# Mutating an antibody Fv against a Halorubrum helix-turn-helix protein

The target is a helix-turn-helix type 11 domain-containing protein from Halorubrum.

Target sequence: MTDDNRERSDDGTYSETVTPEDVLALFTDAEPRTATEVADELGIVRRTALSKLNELADEDRIHKKKVGGRAVVWWVSGNDE

Starting Fv, numbered sequentially along each chain: VH: EVQLVESGGGLVQPGGSLRLSCAASGFTGSYSFTHWVRQAPGKGLEWVASIRESSGTTSYADSVKGRFTISADTSKNTAYLQMNSLRAEDTAVYYCARLTRKRISDDTNEISMYWGQGTLVTVSS VL: DIQMTQSPSSLSASVGDRVTITCRASQSISDDRLAWYQQKPGKAPKLLIYSASNLQSGVPSRFSGSRSGTDFTLTISSLQPEDFATYYCQQQYNLLVFTFGQGTKVELK

The two are predicted to dock like this:
């Protein structure tokens, strides 16, 4: 290993902040998802995923339902459903 | 430091099968996606299949659905593409590519994208 | 699947020329999750631009990217001999669907 090979690590690496649009993009079907599943898919903490999911739901862009105890799921409608 | 090595390409008759491997080393990210992307001679890049290795979630291009299966063995740090019912139009160099996410803050990731060297698959009588 | 329609499929240019390549997404997307790659024969693709307009580390400043609606543009302000290659856009809106444009081959006139 040499310090002269630094460009390889820099060339393939960049920073990216996760947005509500990235969250919405996960919903390519009508399958419901939890905040934990969204967080795992996007590599963010659960609290951040929850915040972005609630933002989308507050804007009527996705649906939200409490399905028991403390469990919440989010989804998009298939078509006009 | 980071390496992706594809293997398993070769010559096969139409209707045959091959299994490609993508062995990874040197990755440190918390989340990983492995993609297979192919390139037919003189043609462009065509996405084939993807897997999110931690969850096992998969996705396939329409042209390969039902014939190809992507999988991963996290204990060997290796992803696979099982290709069945091969056709002449599947002839291509197959690249594996790995996109990793490493959390650097509550909402920000460091993204790393690496490609292997490619392995040639030829489907011919 | 989000499809990326890239144009032109090829072009001939001279060293020093300004080159513009366009990629159109098949549906409106609300963020800039699009990448541009350069590929030379026998090599894997190399990332040039991420998030539509951000220059990757180590890539010369003559490369730039921009977006207008569903149209994304890669520009090379003054073509150099090493820039003769094939260029691809790639939509990264859904990381499980790794869709590429058809490619643009930039050839020496």
């Amino acid at each position: 290993m040499t310090d002269d090979n630094r460009e390889r690590s820099d060339d393939g690496t960049y920073s990216e902040t996760v947005t509500p649009e990235d969250v919405l993009a996960l919903f390519t079907d009508a399958e419901p998802r939890t905040a934990t599943e969204v967080a795992d898919e996007l590599g963010i903490v659960r609290r951040t995923a929850l915040s972005k999911l609630n933002e989308l739901a507050d804007e009527d862009r996705i649906h939200k339902k409490k399905v028991g105890g403390r469990a919440v799921v989010w989804w998009v409608s298939g078509n006009d459903e | 430091e980071v390496q992706l090595v594809e293997s398993g390409g070769g010559l096969v008759q139409p209707g045959g099968s091959l299994r490609l491997s993508c062995a990874a080393s040197g990755f440190t990210g918390s989340y990983s996606f492995t993609h297979w992307v192919r390139q037919a001679p003189g043609k462009g890049l065509e996405w084939v299949a993807s897997i999110r290795e931690s969850s096992g979630t998969t996705s396939y291009a329409d042209s390969v659905k039902g014939r190809f299966t992507i999988s991963a063995d996290t204990s060997k740090n290796t992803a696979y593409l099982q290709m069945n019912s091969l056709r002449a139009e599947d002839t291509a160099v197959y690249y594996c590519a790995r996109l990793t996410r490493k959390r650097i803050s509550d909402d920000t990731n460091e993204i790393s994208m690496y490609w292997g060297q490619g392995t040639l698959v030829t489907v011919s009588s | 699947d989000i499809q990326m329609t890239q144009s032109p499929s090829s072009l001939s240019a001279s060293v020093g020329d300004r080159v513009t390549i366009t990629c159109r997404a098949s549906q409106s997307i609300s963020d800039d999750r699009l990448a541009w790659y350069q590929q030379k024969p026998g090599k894997a693709p190399k990332l040039l631009i991420y998030s539509a307009s951000n220059l990757q580390s180590g890539v010369p400043s003559r490369f730039s990217g921009s977006r207008s609606g569903t149209d994304f543009t890669l520009t090379i302000s003054s073509l150099q001999p090493e820039d003769f290659a094939t260029y691809y856009c790639q939509q990264q809106y859904n990381l499980l669907v790794f869709t590429f444009g058809q490619g643009t081959k930039v050839e020496l006139k």

Every structure here is computed, and every verdict on binding is a prediction drawn from the modelled interface, not a measurement.

## Candidate 1

The starting Fv, our first template, receives asparagine in place of VH Arg101 and glycine in place of VH Ile111, both in CDR-H3. The arginine hydrogen-bonds to the backbone of target Glu41 and Leu42. The isoleucine pairs backbones with target Tyr14 and rests against Tyr14 and Glu16.

For this variant, we'd expect binding to be far weaker than the template's. No reliable pose emerges. Lost side-chain contacts and a floppier loop could both contribute.

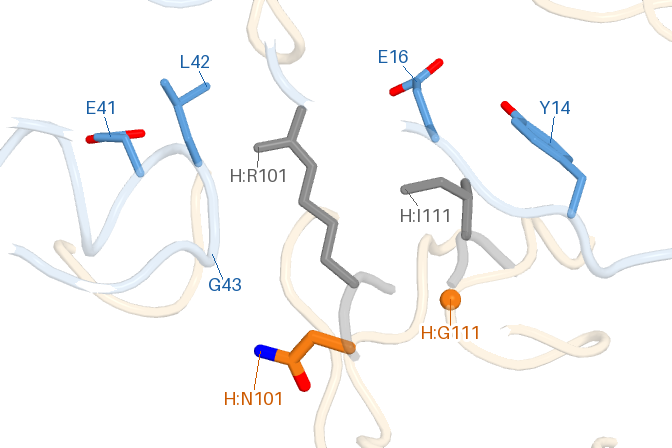
VH Asn101 and Gly111 overlaid on the template's pose near target Tyr14, Glu16, Glu41 and Leu42, with old side chains gray, new ones orange and target residues blue. Each close-up shows one of several predicted models, with close polar atoms joined by dashes; the text follows the consensus of the predictions, so the two can differ.

## Candidate 2

Leucine goes in place of VH Ile104, which grazes target Ser15 from CDR-H3, and tryptophan in place of VL Tyr50, a framework residue lying against target Tyr14.

Predicted affinity decreases relative to the template. The leucine still grazes Ser15, while the tryptophan covers both Tyr14 and Ser15. Elsewhere, VL Asp31 comes close to target Glu21, so repulsion between these acids may outweigh the added packing.

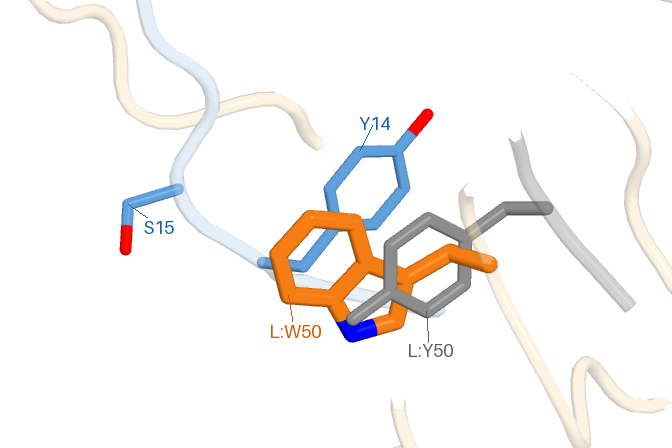
Tryptophan in place of VL Tyr50, with target Tyr14 and Ser15.

## Candidate 3

The mutation is isoleucine in place of VH Thr57, a CDR-H2 residue with no persistent target contact.

In the prediction, it seems to matter little for binding. The isoleucine only brushes target Glu41, probably burying too little surface to count. The template stays.

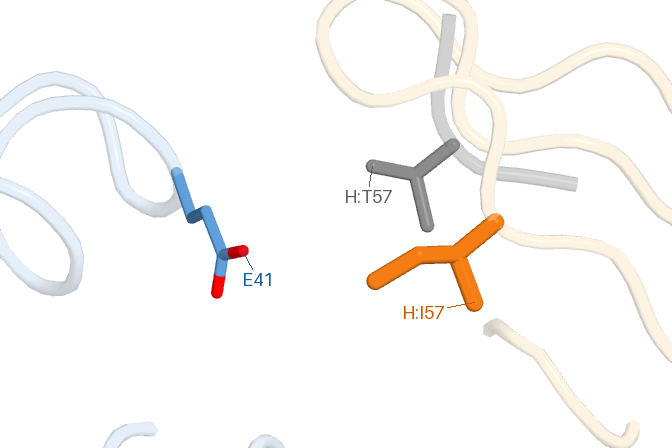
Isoleucine in place of VH Thr57, with target Glu41.

## Candidate 4

Tyrosine goes in place of VH Asp106 in CDR-H3, and leucine in place of VL Ser30 in CDR-L1. The aspartate forms a salt bridge with target Arg47, and its backbone bonds to target Val45 and Thr48. The serine hydrogen-bonds to target Glu21.

With these mutations present, predicted binding appears greatly diminished, and the complex has no dependable pose. Each removes a polar partner from a charged target residue, so either could be responsible.

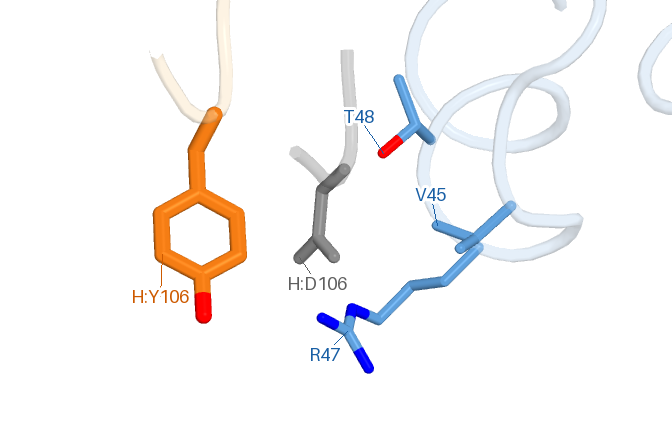
VH Tyr106 overlaid on the template's pose, with target Val45, Arg47 and Thr48.

## Candidate 5

CDR-H3 takes valine in place of VH Ile111, which lies against target Tyr14 and Glu16, and arginine in place of VH Ser112, which hydrogen-bonds to target Thr13.

This form is predicted to grip the target about as tightly as the template, and is not kept. The valine retains the backbone bond and packing with Tyr14 but loses Glu16. The arginine leans on Thr13 and forms a salt bridge with target Asp11. A gain and a loss may be cancelling.

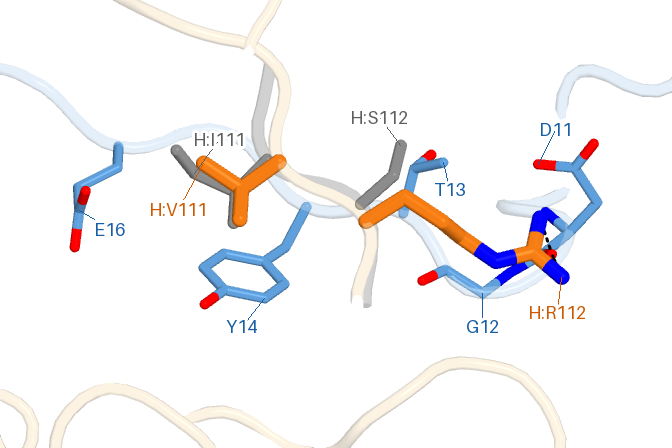
VH Val111 and Arg112, with target Asp11, Thr13, Tyr14 and Glu16.

## Candidate 6

Arginine in place of VH Ser112, the partner of target Thr13, returns alongside tryptophan in place of VH Asp107, whose backbone pairs with target Val18.

For this pair, we'd expect much weaker binding than the template's. The Fv cannot be placed with confidence. Since the arginine is tolerated in candidate 5, suspicion falls on the tryptophan, whose bulk may disturb the backbone pairing of CDR-H3.

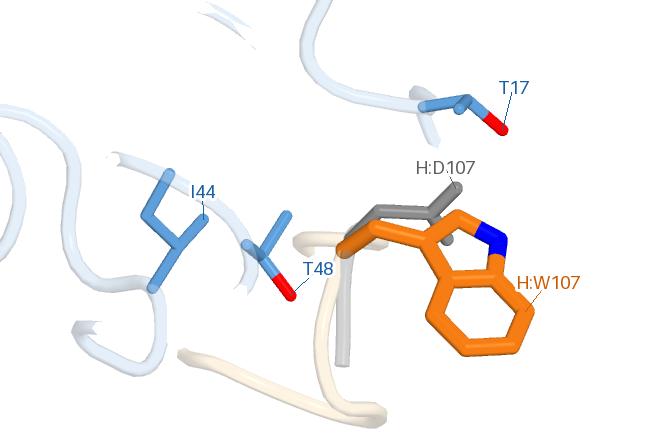
Tryptophan in place of VH Asp107, with target Thr17, Ile44 and Thr48.

## Candidate 7

The only mutation is leucine in place of VH Ile111, which pairs backbones with target Tyr14 and touches target Glu16.

Computed affinity falls relative to the template. The Fv adopts a different pose, in which the leucine has no lasting target contact. Isoleucine and valine both branch at the beta carbon and favor an extended backbone, which may be why they support pairing with this target strand better than leucine does.

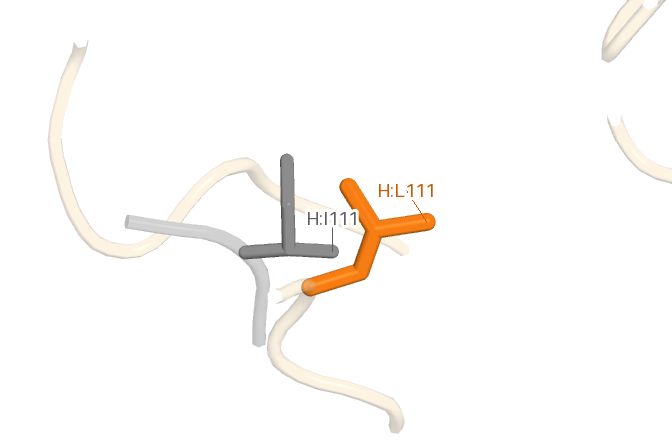
Leucine in place of VH Ile111, with the template overlaid on the new pose.

## Candidate 8

Threonine goes in place of VH Arg101, which bonds to the backbone of target Glu41 and Leu42, and methionine in place of VL Tyr50, which rests on target Tyr14.

As modelled, the pair seems to hurt binding badly, leaving no trustworthy pose. Threonine probably cannot span the distance that arginine does, and methionine gives up an aromatic face. Their effects cannot be separated.

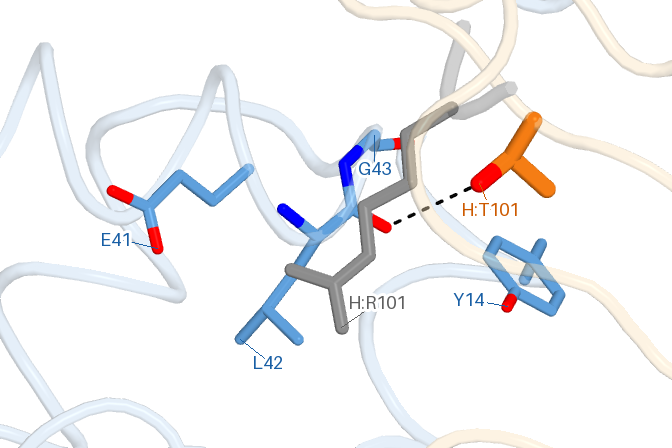
Threonine in place of VH Arg101, with target Tyr14, Glu41, Leu42 and Gly43.

## Candidate 9

CDR-H3 takes threonine in place of VH Asp106, the salt-bridge partner of target Arg47, and tyrosine in place of VH Asp107, the backbone partner of target Val18.

In their presence, predicted binding appears sharply diminished, with no convincing pose. Removing both acids may cost the attraction to Arg47 and also change the loop's shape, since aspartate often stabilizes turns.

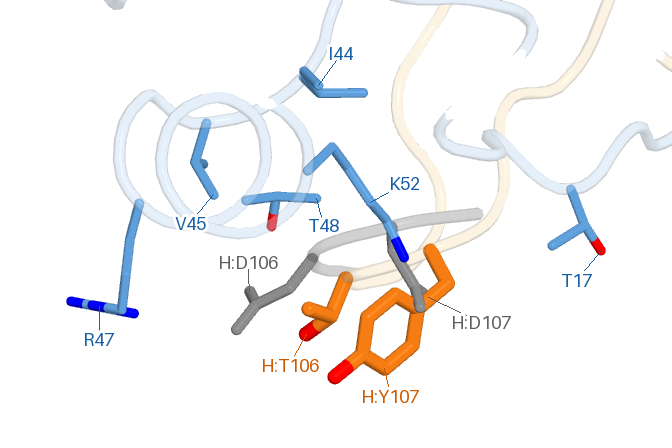
VH Thr106 and Tyr107, with target Thr17, Val45, Arg47, Thr48 and Lys52.

## Candidate 10

Leucine goes in place of VH Arg103, which lies across target Ile44 and Val45, and glutamate in place of VH Asp106, which engages target Val45, Arg47 and Thr48.

This form is predicted to grip the target far less tightly, and its pose is uncertain. Keeping a negative charge at VH 106 does not protect this pair. The longer acid may fit poorly, or leucine may lack the arginine's reach.

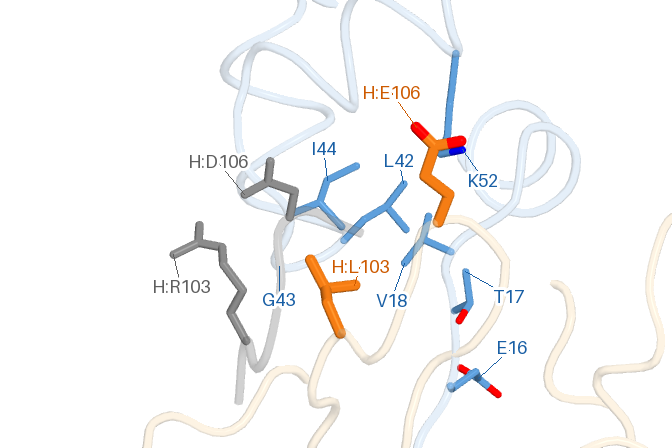
VH Leu103 and Glu106 overlaid on the template's pose, with target Thr17, Val18, Ile44 and Lys52.

## Candidate 11

The mutation is leucine in place of VH Phe33, a CDR-H1 residue that makes no sustained contact with the target.

For this variant, we'd expect far weaker binding than the template's. No pose is reliable, and the contacts do not explain the loss. The ring may support neighboring binding loops from within the Fv.

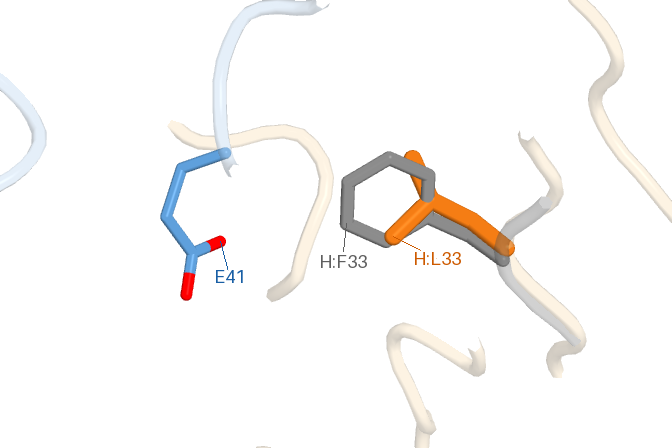
VH Leu33 overlaid on the template's pose, with target Glu41.

## Candidate 12

Arginine in place of VH Ser112 now comes alone, on a template that is still the starting Fv. The serine hydrogen-bonds to target Thr13.

Predicted affinity increases, and this candidate becomes the template. The arginine keeps a hydrogen bond to Thr13, packs against it and adds a salt bridge with target Asp11, while some packing shifts elsewhere. A long, positive side chain likely suits this acidic stretch. The result also suggests that the valine in candidate 5 offsets this benefit.

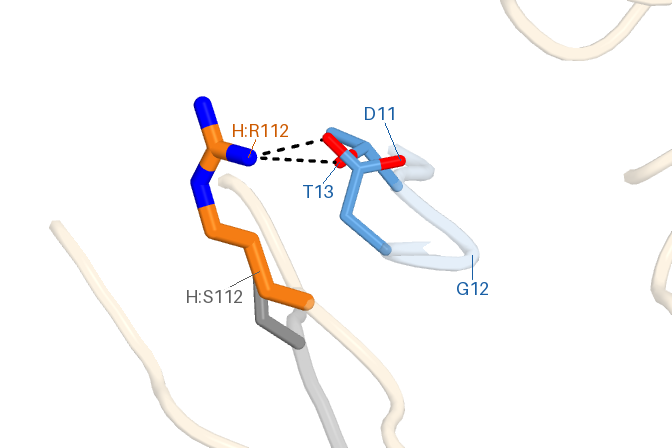
Arginine in place of VH Ser112, with target Asp11, Gly12 and Thr13.

## Candidate 13

Isoleucine goes in place of VH Thr57, which in the new template touches target Thr28, and phenylalanine in place of VH Arg103, which runs along target Gly43, Ile44 and Val45.

By prediction, the pair seems to hurt binding severely, and no credible pose remains. The isoleucine is harmless in candidate 3, so phenylalanine is the likelier cause. A rigid ring may not follow this target loop as a flexible arginine can.

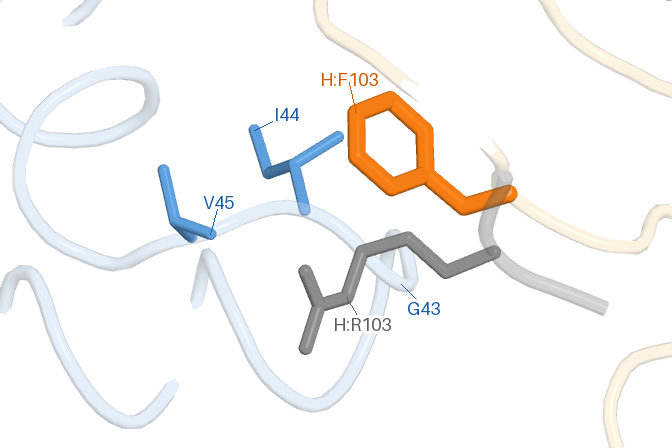
VH Phe103 overlaid on the template's pose, with target Gly43, Ile44 and Val45.

## Candidate 14

CDR-H2 takes arginine in place of VH Ser54, which hydrogen-bonds to target Glu41, and isoleucine in place of VH Thr57, which touches target Thr28.

With both present, modelled binding appears enhanced, and both join the template. The arginine bonds to the backbone of target Asp40, the isoleucine packs against target Leu26 and Thr28, and VH Ser55 picks up a hydrogen bond to Glu41. Positive charge near the acidic helix and nonpolar contact with Leu26 may both help, but neither is tested alone on this template.

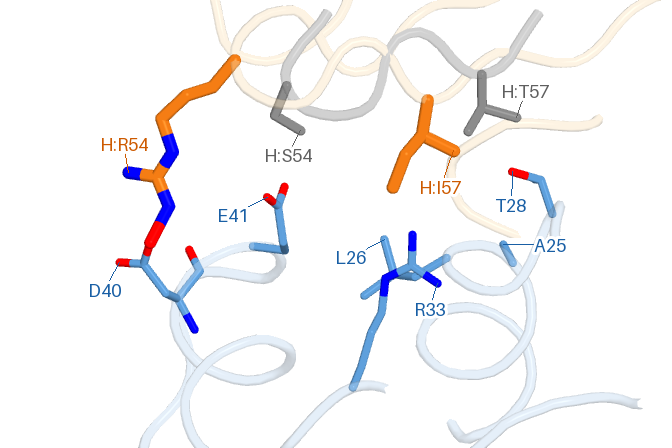
VH Arg54 and Ile57, with target Leu26, Thr28, Asp40 and Glu41.

## Candidate 15

Tyrosine goes in place of VH Phe33, which has no regular target contact, and isoleucine in place of VH Asn109 in CDR-H3. The asparagine pairs backbones with target Glu16 and hydrogen-bonds to the backbone of target Leu42.

This form is expected to grip the target less tightly than the template. The isoleucine keeps the backbone pairing but trades the Leu42 bond for packing against target Glu16, Val18 and Gly43. The tyrosine bonds to the backbone of target Glu41, while VH Arg52, Arg54 and Ser55 lose hydrogen bonds to target Asp40 or Glu41. The new contacts may not repay the disrupted polar network.

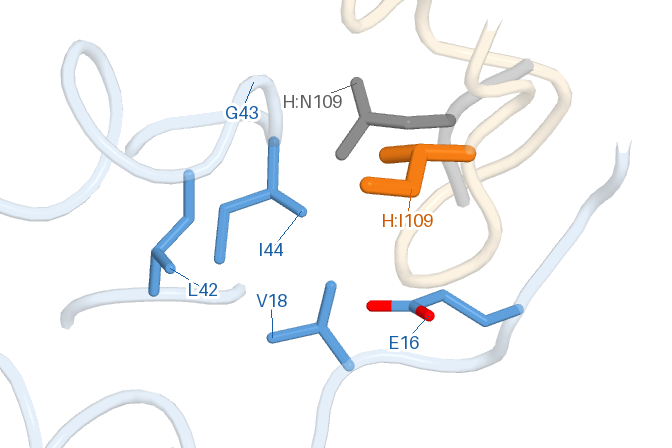
Isoleucine in place of VH Asn109, with target Glu16, Val18, Leu42 and Gly43.

## Candidate 16

Arginine goes in place of VH Tyr31 in CDR-H1, and threonine in place of VH Arg52 in CDR-H2. The tyrosine has no stable target contact, whereas Arg52 forms a salt bridge with target Glu41 and bonds to its backbone.

For this variant, we'd expect stronger binding than the template's, and both mutations are carried forward. VH Arg31 forms a salt bridge with target Asp40, bonds to its backbone and lies against target Asp40, Glu41 and Gly43. VH Thr52 hydrogen-bonds to Glu41 and packs against it. Together they move a positive charge to CDR-H1, where it may meet the acidic helix better while Glu41 keeps a partner.

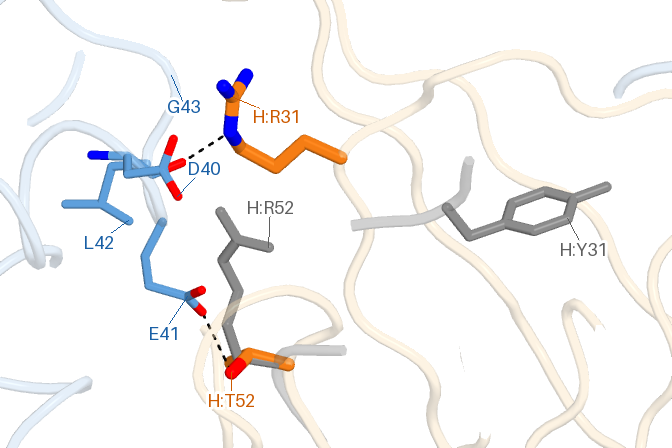
VH Arg31 and Thr52 near target Asp40, Glu41 and Gly43, with the previous template overlaid on the new pose.

## Candidate 17

Arginine goes in place of VH Ser55 in CDR-H2, and glutamate in place of VL Tyr93 in CDR-L3. The serine holds target Glu41 through both backbone and side chain, and the tyrosine rests on target Glu21.

Predicted affinity drops steeply relative to the template. The pose shifts: the arginine merely skims target Ala25, the glutamate finds no steady partner, and VH Arg31 loses its packing against target Asp40 and Glu41. Crowding at the serine's site and repulsion from Glu21 are both plausible causes.

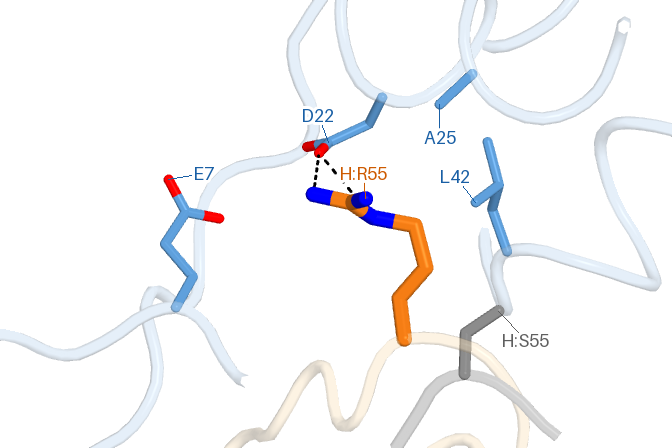
VH Arg55 near target Glu7, Asp22, Ala25 and Leu42, with the template overlaid on the new pose.

## Candidate 18

Proline goes in place of VH Ile57, which contacts target Leu26, Thr28 and Arg33, and glycine in place of VL Arg33. This CDR-L1 arginine forms salt bridges with target Glu16 and Asp22 and bonds to the backbone of target Thr17.

In the prediction, the pair seems to hurt binding greatly. The proline retains only Leu26, and the glycine loses hold of the target. The missing salt bridges are a likely cost, though proline may also strain CDR-H2.

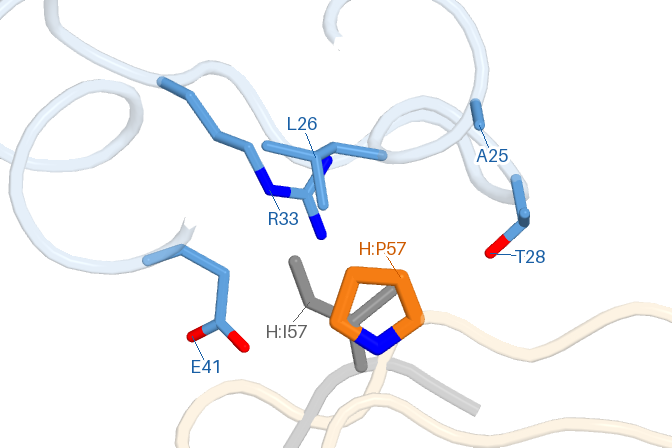
Proline in place of VH Ile57, with target Leu26, Thr28 and Arg33.

## The final design

Candidate 16 is the best overall, with far stronger predicted binding than the starting Fv and a confidently modelled interface. Its new residues are all in VH: Arg31, Thr52, Arg54, Ile57 and Arg112. In this complex, VH Arg112 forms its salt bridge with target Asp10, and VH Arg54 forms one with target Asp40.

Final sequences: VH: EVQLVESGGGLVQPGGSLRLSCAASGFTGSRSFTHWVRQAPGKGLEWVASITERSGITSYADSVKGRFTISADTSKNTAYLQMNSLRAEDTAVYYCARLTRKRISDDTNEIRMYWGQGTLVTVSS VL: DIQMTQSPSSLSASVGDRVTITCRASQSISDDRLAWYQQKPGKAPKLLIYSASNLQSGVPSRFSGSRSGTDFTLTISSLQPEDFATYYCQQQYNLLVFTFGQGTKVELK

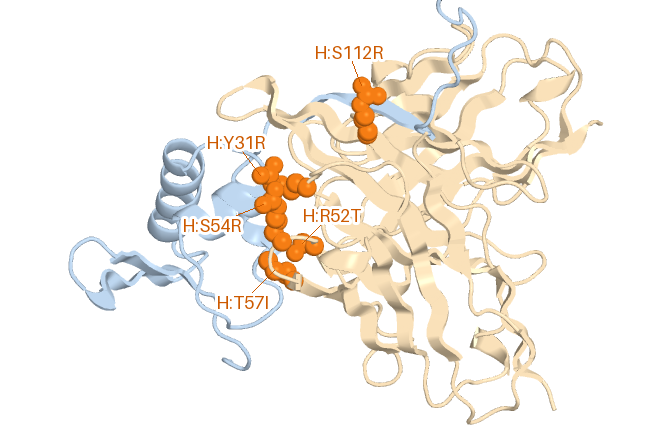
The whole final complex, with the target pale blue, the binder pale orange and side chains that differ from the start as orange spheres.

## What this target wants

The predictions favor a CDR-H3 that pairs its backbone with the target strand from Asp11 to Thr17 and with adjoining Val18, through VH Asp107, Asn109, Ile111 and Met113. They prefer beta-branched isoleucine at VH 111. They also favor keeping VH Arg101 and Arg103 along target Leu42 to Ile44, and VH Asp106 opposite target Arg47, although the evidence for these comes from paired mutations.

Around this core, they favor arginines facing the target's acids: VH 112 near Asp10 and Asp11, VH 31 and 54 near Asp40, and VL 33 between Glu16 and Asp22. Small hydroxyl side chains at VH 52 and 55 suit target Glu41, nonpolar VH Ile57 suits target Leu26, and VL Tyr50 and Tyr93 cover target Tyr14 and Glu21.

The clearest things to avoid are leucine at VH 111 and leucine at VH 33, each predicted to weaken binding on its own. Paired mutations also argue against aromatic rings at VH 103, 106 or 107, a nonpolar residue at VH 109, a bulky one at VH 55, and added negative charge beside target Glu21.